Biochemist: The target is a cyclophilin-like domain-containing protein from Gammaproteobacteria: MTAQTKINIAIAGQNVHVALDDTPAARAFIAQLPLTLRFEDYGTTEKISYLPNKLTTEGEPPGYTPVTGDFSYYAPWGNIAVFLKDFSYSRGLVRLGHIESGLEVMNQKGEHEGIVTLLK

The starting nanobody, numbered sequentially along its chain, is: QVQLQESGGGLVQAGGSLRLSCAGSGRLSNLKAIAWFRQAPGKEREFVSSILTERDSTVYRDSVKGRFTIARDNAANAVYLQMNSLKPEDTAVYYCAAEKVKYSFDYWGQGTQVTVSS

Folding the sequences together gives this model.
Amino acid sequence: MTAQTKINIAIAGQNVHVALDDTPAARAFIAQLPLTLRFEDYGTTEKISYLPNKLTTEGEPPGYTPVTGDFSYYAPWGNIAVFLKDFSYSRGLVRLGHIESGLEVMNQKGEHEGIVTLLK
Amino acid sequence: QVQLQESGGGLVQAGGSLRLSCAGSGRLSNLKAIAWFRQAPGKEREFVSSILTERDSTVYRDSVKGRFTIARDNAANAVYLQMNSLKPEDTAVYYCAAEKVKYSFDYWGQGTQVTVSS
């Protein structure tokens, strides 16, 4: 499969487009779609959403250094992490992809419900 | 500052059960997460299971899901790992670890040996 998988997160009539990596963790996430996820603030650095079905991260790098716009998964908590700012190297953090557009939608304070679907 | 102490390890035959306990010198409810890691000889330490103190939500490594259960007991100020249907590949030193700040498992116990014979 050579085409990059993309997803849409619909929040209150606004859209966030994410380009997903071709990794085992990202494929595991895709297999759960469509999802309705609740995104909440975690400090000023992240929006997070706890996945109902946790992802396997076996075989993924032990951690990485996220950048603004990364769409990631923190294995010890079982949450999606959308980075609103760059952050330091984080063990247990797995990149799933990166936001192509709509980061400002995520960067609105408060809890947001998002409907996550595949794009073709 | 929190000190963690594991107990409950031992030798068990395949298919058997063990219950590990992690006790803290301070209130475990003041931590963000408590987790179990394990390390077999010659291998890297690996995540096994965690429980978030705020939500009591749990995470499991795929290879133990359905066999292991993590639970917190606030009255006893302890976290437990119930291990059922044990396999020889579960043989390792099991460590309790705690996270006061997300992304930082800075508090570790000394480990307890679990050995599963075939």

Structural biologist: All structures and binding effects here are computed predictions, not measurements.

Biochemist: What does A33→F + L52→M do to the nanobody?

Structural biologist: It is expected to hurt badly, leaving no reliable binding geometry. In the parent sequence, CDR1's A33 grazes target W77, and CDR2's L52 rests against target Y50 and W77. Phenylalanine may be too bulky there, or flexible methionine may fit less snugly.

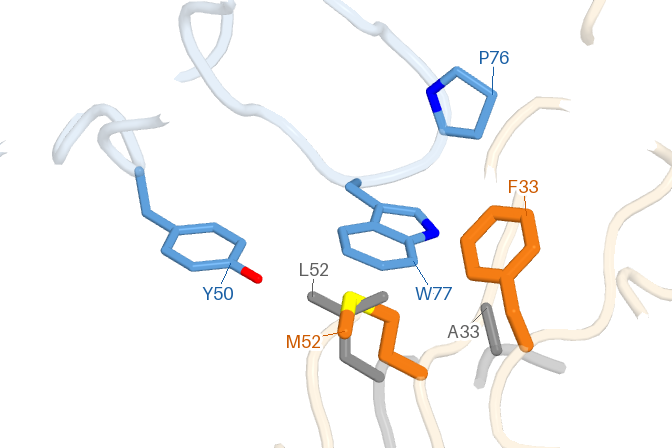
L52→M and A33→F near target Y50, P76 and W77, with old side chains gray, new ones orange and target residues blue. Each close-up shows one of several predicted models, with close polar atoms joined by dashes; a bond that most other predictions lack is treated as absent in the text.

Biochemist: How about L52→P + R55→V + V59→M, all in CDR2?

Structural biologist: Predicted affinity increases, and this becomes the parent sequence. P52 keeps target W77 but releases Y50. R55 lies against target Y50, close to the similarly charged R38; valine removes that likely repulsion and touches both Y50 and W77. M59 retains valine's contacts with target K54 and W77 and adds P76 and G78. Elsewhere, binder F37, S50 and E54 gain packing, while binder K102 loses its salt bridge to target E46. No single mutation can take the credit.

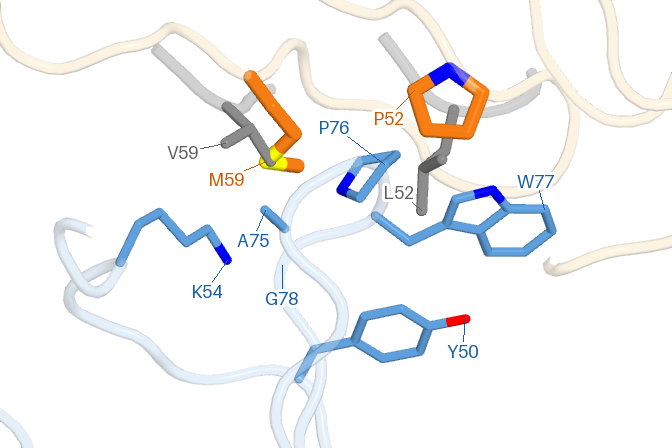
V59→M and L52→P beside target Y50, K54, P76, W77 and G78.

Biochemist: And K32→Q in CDR1 + Y103→F in CDR3?

Structural biologist: That variant ranks far lower and docks differently. K32 leans on target W77, while Y103 sits among target Y74, F87 and S90 and hydrogen-bonds to E46. Neither replacement holds a lasting contact. Phenylalanine lacks tyrosine's hydroxyl, so losing the bond to E46 is a plausible cause.

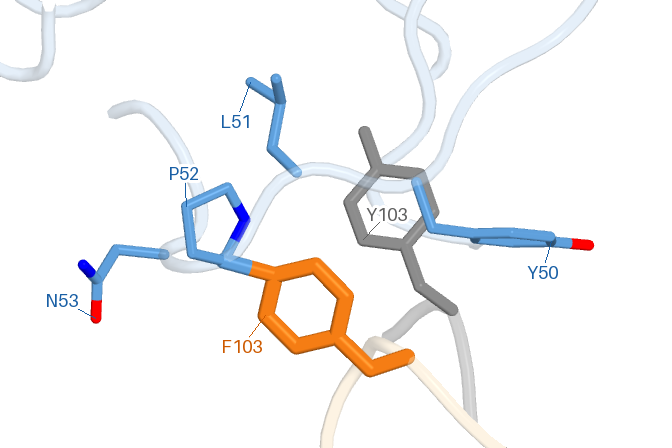
Y103→F with the old binder overlaid on the new pose, near target Y50, L51, P52 and N53.

Biochemist: What happens with E54→N in CDR2 + F105→S in CDR3?

Structural biologist: The pair is predicted to destabilize the complex severely, and its placement becomes uncertain. Binder E54 lies against target W77, and F105 against target P76. Aromatic rings pack well on proline, and small, polar serine probably cannot replace that surface.

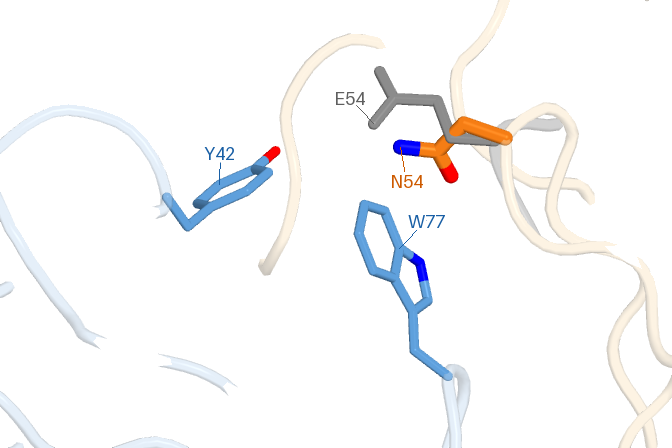
E54→N beside target Y42 and W77.

Biochemist: What about A33→V + P52→Y?

Structural biologist: This is expected to be a much weaker binder, with no dependable docking. Both original residues border target W77 and both replacements are larger, so crowding is a reasonable guess.

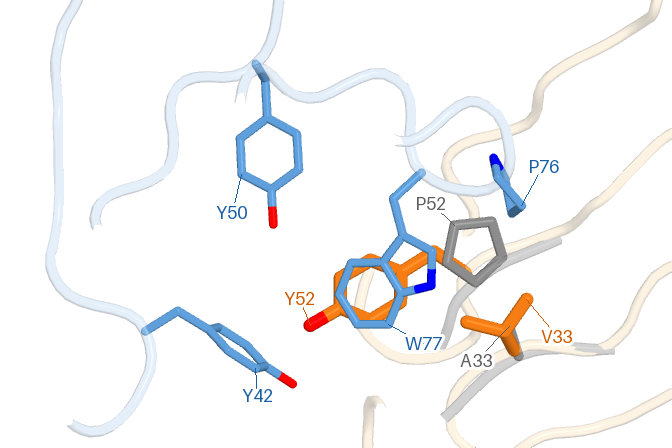
P52→Y and A33→V overlaid on the parent's pose, near target Y50, P76 and W77.

Biochemist: Suppose CDR3 carries Y103→F + S104→L.

Structural biologist: Predicted affinity drops sharply, and no convincing complex emerges. S104 only brushes target Y74, so leucine may not fit. Y103→F again removes the hydroxyl facing target E46, which strengthens that suspicion without isolating it.

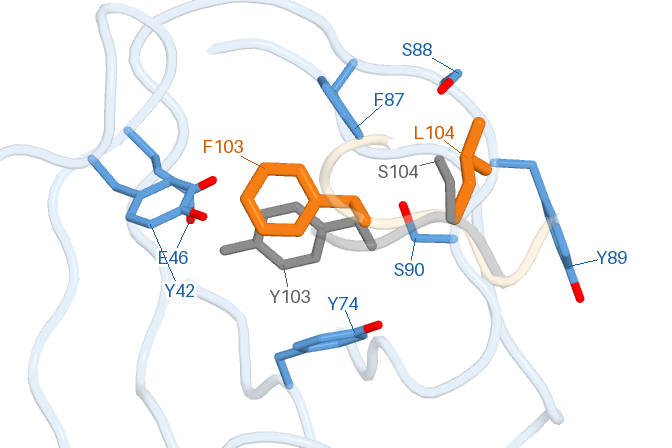
Y103→F and S104→L overlaid on the parent's pose, near target E46, Y74, F87 and S90.

Biochemist: How does V55→I + K102→L fare?

Structural biologist: It ranks far lower, without a trustworthy pose. Isoleucine only modestly enlarges V55, beside target Y50 and W77. CDR3's K102 runs along target Y42, Y74 and W77 and hydrogen-bonds to N79. Lysine offers those rings a long hydrocarbon stem and a positive tip; leucine lacks the reach, the charge and the hydrogen bond.

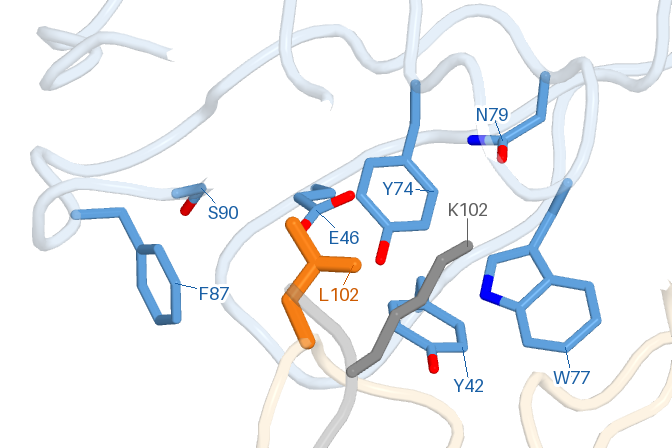
K102→L among target Y42, Y74, W77 and N79.

Biochemist: And K32→R + E54→R + F105→Y?

Structural biologist: Together they are expected to hurt greatly, and the binding mode is unresolved. Bulky, positive arginines replace residues that both touch target W77, and might crowd or repel each other. Tyrosine adds a hydroxyl to the ring against target P76. Their effects cannot be separated.

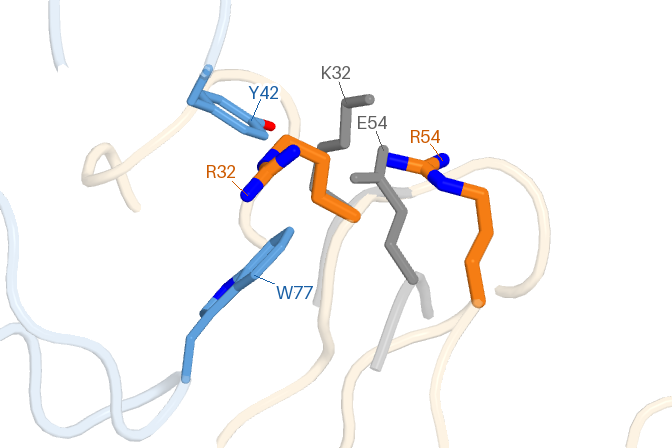
K32→R and E54→R overlaid on the parent's pose, beside target Y42 and W77.

Biochemist: What does V55→I + M59→I give?

Structural biologist: Predicted affinity is essentially unchanged, so the parent sequence stays. I55 keeps target Y50 but loses W77; I59 keeps target P76 and W77 but loses K54 and G78. Binder A33 gains packing against W77, and binder S63 loses a hydrogen bond to target E58. Since I55 is tolerated here, K102→L is the likelier culprit in the earlier pairing.

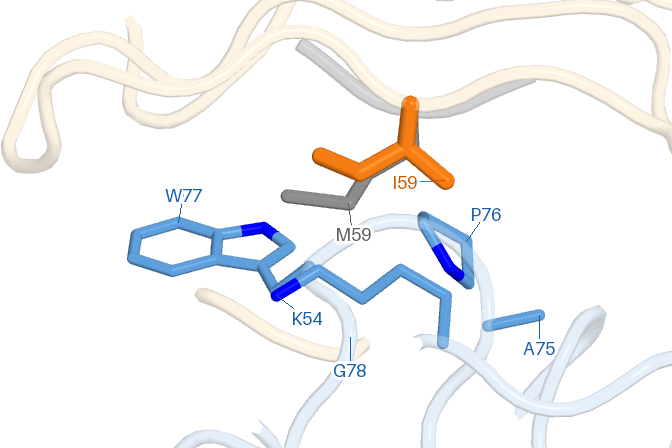
M59→I near target K54, P76, W77 and G78.

Biochemist: What about V55→K + K102→L + Y103→E?

Structural biologist: A much weaker binder is expected, with no credible placement. Besides losing K102's bond to target N79, it trades Y103's ring for a negative charge that would face target E46. K55 also returns positive charge to the position near target R38. Any of these could contribute.

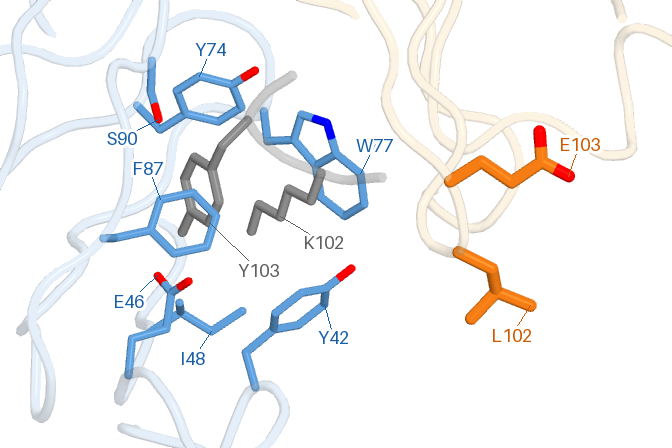
Y103→E and K102→L overlaid on the parent's pose, near target Y42, E46, Y74 and F87.

Biochemist: And L31→F in CDR1 + V55→R?

Structural biologist: This ranks much lower. Neither residue at 31 makes sustained target contact. R55 still touches target Y50, but binder positions 52, 54 and 55 all lose W77, even as K102 regains its salt bridge to target E46. Arginine may loosen CDR2's packing, though an indirect effect of F31 remains possible.

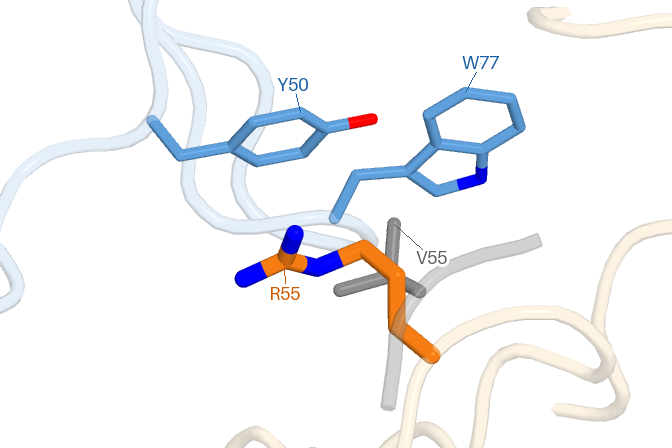
V55→R beside target Y50 and W77.

Biochemist: How about M59→V + Y103→H?

Structural biologist: These are predicted to stabilize the complex, and the variant becomes the parent sequence. H103 preserves tyrosine's packing, its hydrogen bond to target E46 and its backbone bond to Y74, and adds a hydrogen bond to target S90. Histidine's ring nitrogens can donate and accept, which seems to suit this site. V59, the starting residue, keeps target K54 and W77 but gives up P76 and G78, while binder S57 gains a bond to W77's backbone. Either mutation could drive the gain.

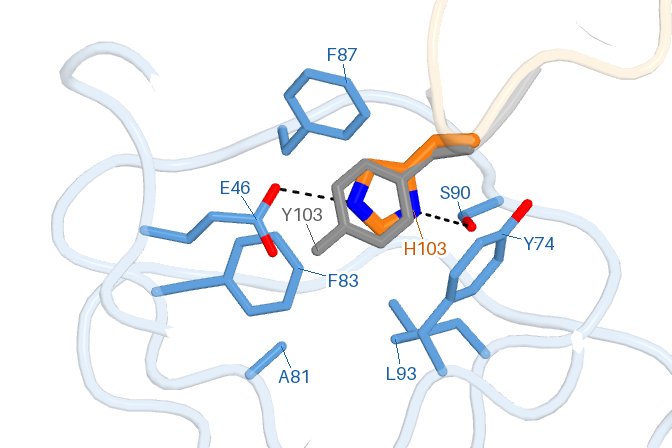
Y103→H among target E46, Y74, F87 and S90.

Biochemist: What comes of K32→L + V55→L + F105→L?

Structural biologist: Predicted affinity decreases steeply, and the docking is unreliable. In this parent, K32 just skims target Y42 and W77, V55 meets target Y50, and F105 covers target P76. Leucine is hydrophobic, but may be a poor substitute for valine's compact shape or phenylalanine's flat face.

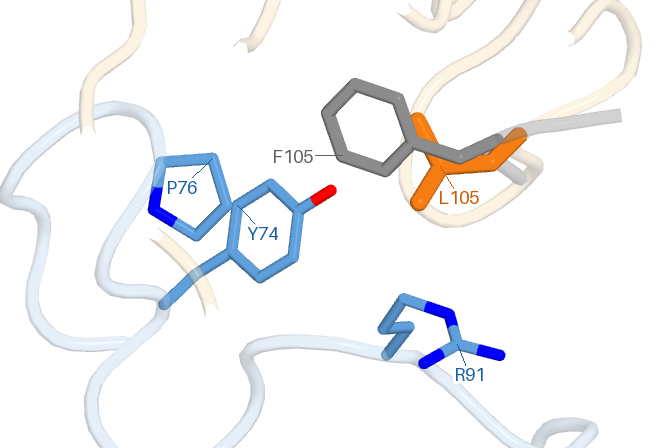
F105→L overlaid on the parent's pose, near target Y74, P76 and R91.

Biochemist: And S50→Y + P52→L + H103→E?

Structural biologist: They are expected to hurt heavily, with no well-defined complex. CDR2's S50 hydrogen-bonds to the backbone of target P76, where tyrosine probably lacks room. E103 would replace a hydrogen-bonding ring with a charge that repels target E46. Leucine at 52, beside target W77, is accommodated in the starting design, so it is less suspect.

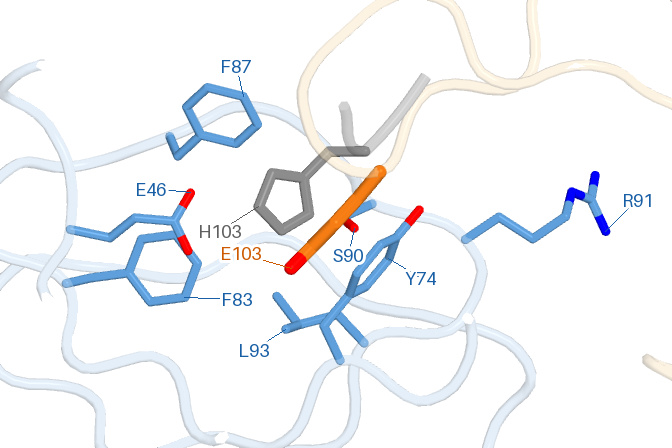
H103→E overlaid on the parent's pose, near target E46, Y74, F87 and S90.

Biochemist: What about P52→L + K102→R + H103→Y?

Structural biologist: The variant ranks far lower, and its pose is doubtful. L52 and Y103 both restore starting residues that make good contacts there, which points toward K102→R. Arginine keeps the charge, but its broad tip may not fit among target Y42, Y74 and W77 while bonding to N79.

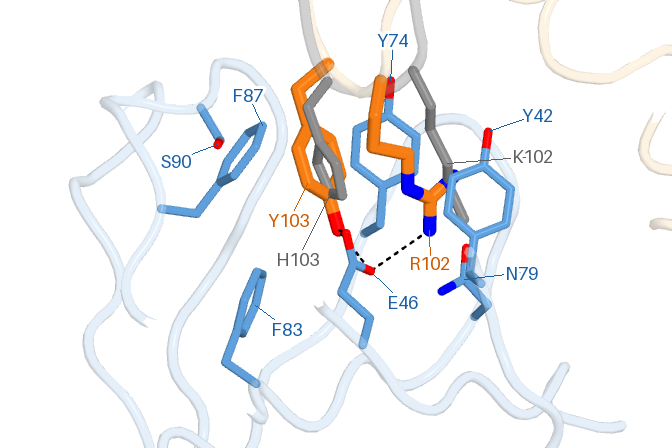
H103→Y and K102→R near target Y42, E46, Y74, N79 and S90.

Biochemist: How does V55→M + E99→I turn out?

Structural biologist: It is predicted to destabilize the complex greatly, leaving the arrangement uncertain. CDR3's E99 hydrogen-bonds to target Y74 and W77, which isoleucine's side chain cannot do. That seems the likelier cause, although methionine could also disturb the contact with target Y50.

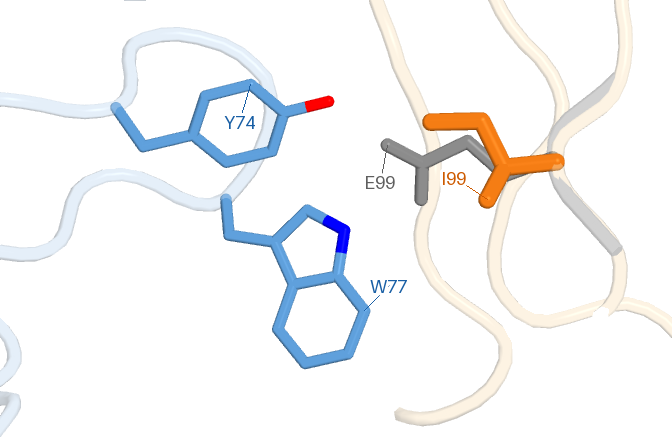
E99→I overlaid on the parent's pose, beside target Y74 and W77.

Biochemist: Which design is best overall?

Structural biologist: The one carrying L52→P + R55→V + Y103→H. It ranks far higher than the start, with a confidently predicted interface: QVQLQESGGGLVQAGGSLRLSCAGSGRLSNLKAIAWFRQAPGKEREFVSSIPTEVDSTVYRDSVKGRFTIARDNAANAVYLQMNSLKPEDTAVYYCAAEKVKHSFDYWGQGTQVTVSS

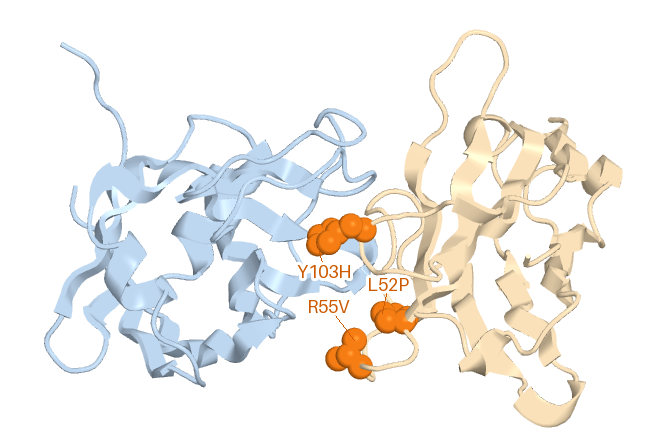
The whole final complex, with the target pale blue, the binder pale orange and side chains that differ from the start as orange spheres.

Biochemist: So what does this target want from a binder?

Structural biologist: The predictions favor compact packing around target W77 and P76, backed by well-placed hydrogen bonds, though every variant combines mutations, so individual preferences are inferred.

In CDR3, they favor glutamate at 99 for target Y74 and W77, lysine at 102 for the aromatic cluster and N79, and phenylalanine at 105 for P76. Position 103 suits a ring that can hydrogen-bond to target E46, with histidine also reaching S90.

In CDR2, they favor serine at 50 and 57 for the target's backbone, proline at 52 and glutamate at 54 beside W77, and modest hydrophobic residues at 55 and 59. From the framework, F47 meets target P76, F37 and W108 meet R91, and R61 forms a salt bridge with E58, although those positions go unvaried.

The predictions argue against added bulk at 33, 50 or 52, positive charge at 55, phenylalanine or glutamate at 103, and replacing E99, K102 or F105. Even beside this aromatic surface, simply making polar residues greasier is not expected to help.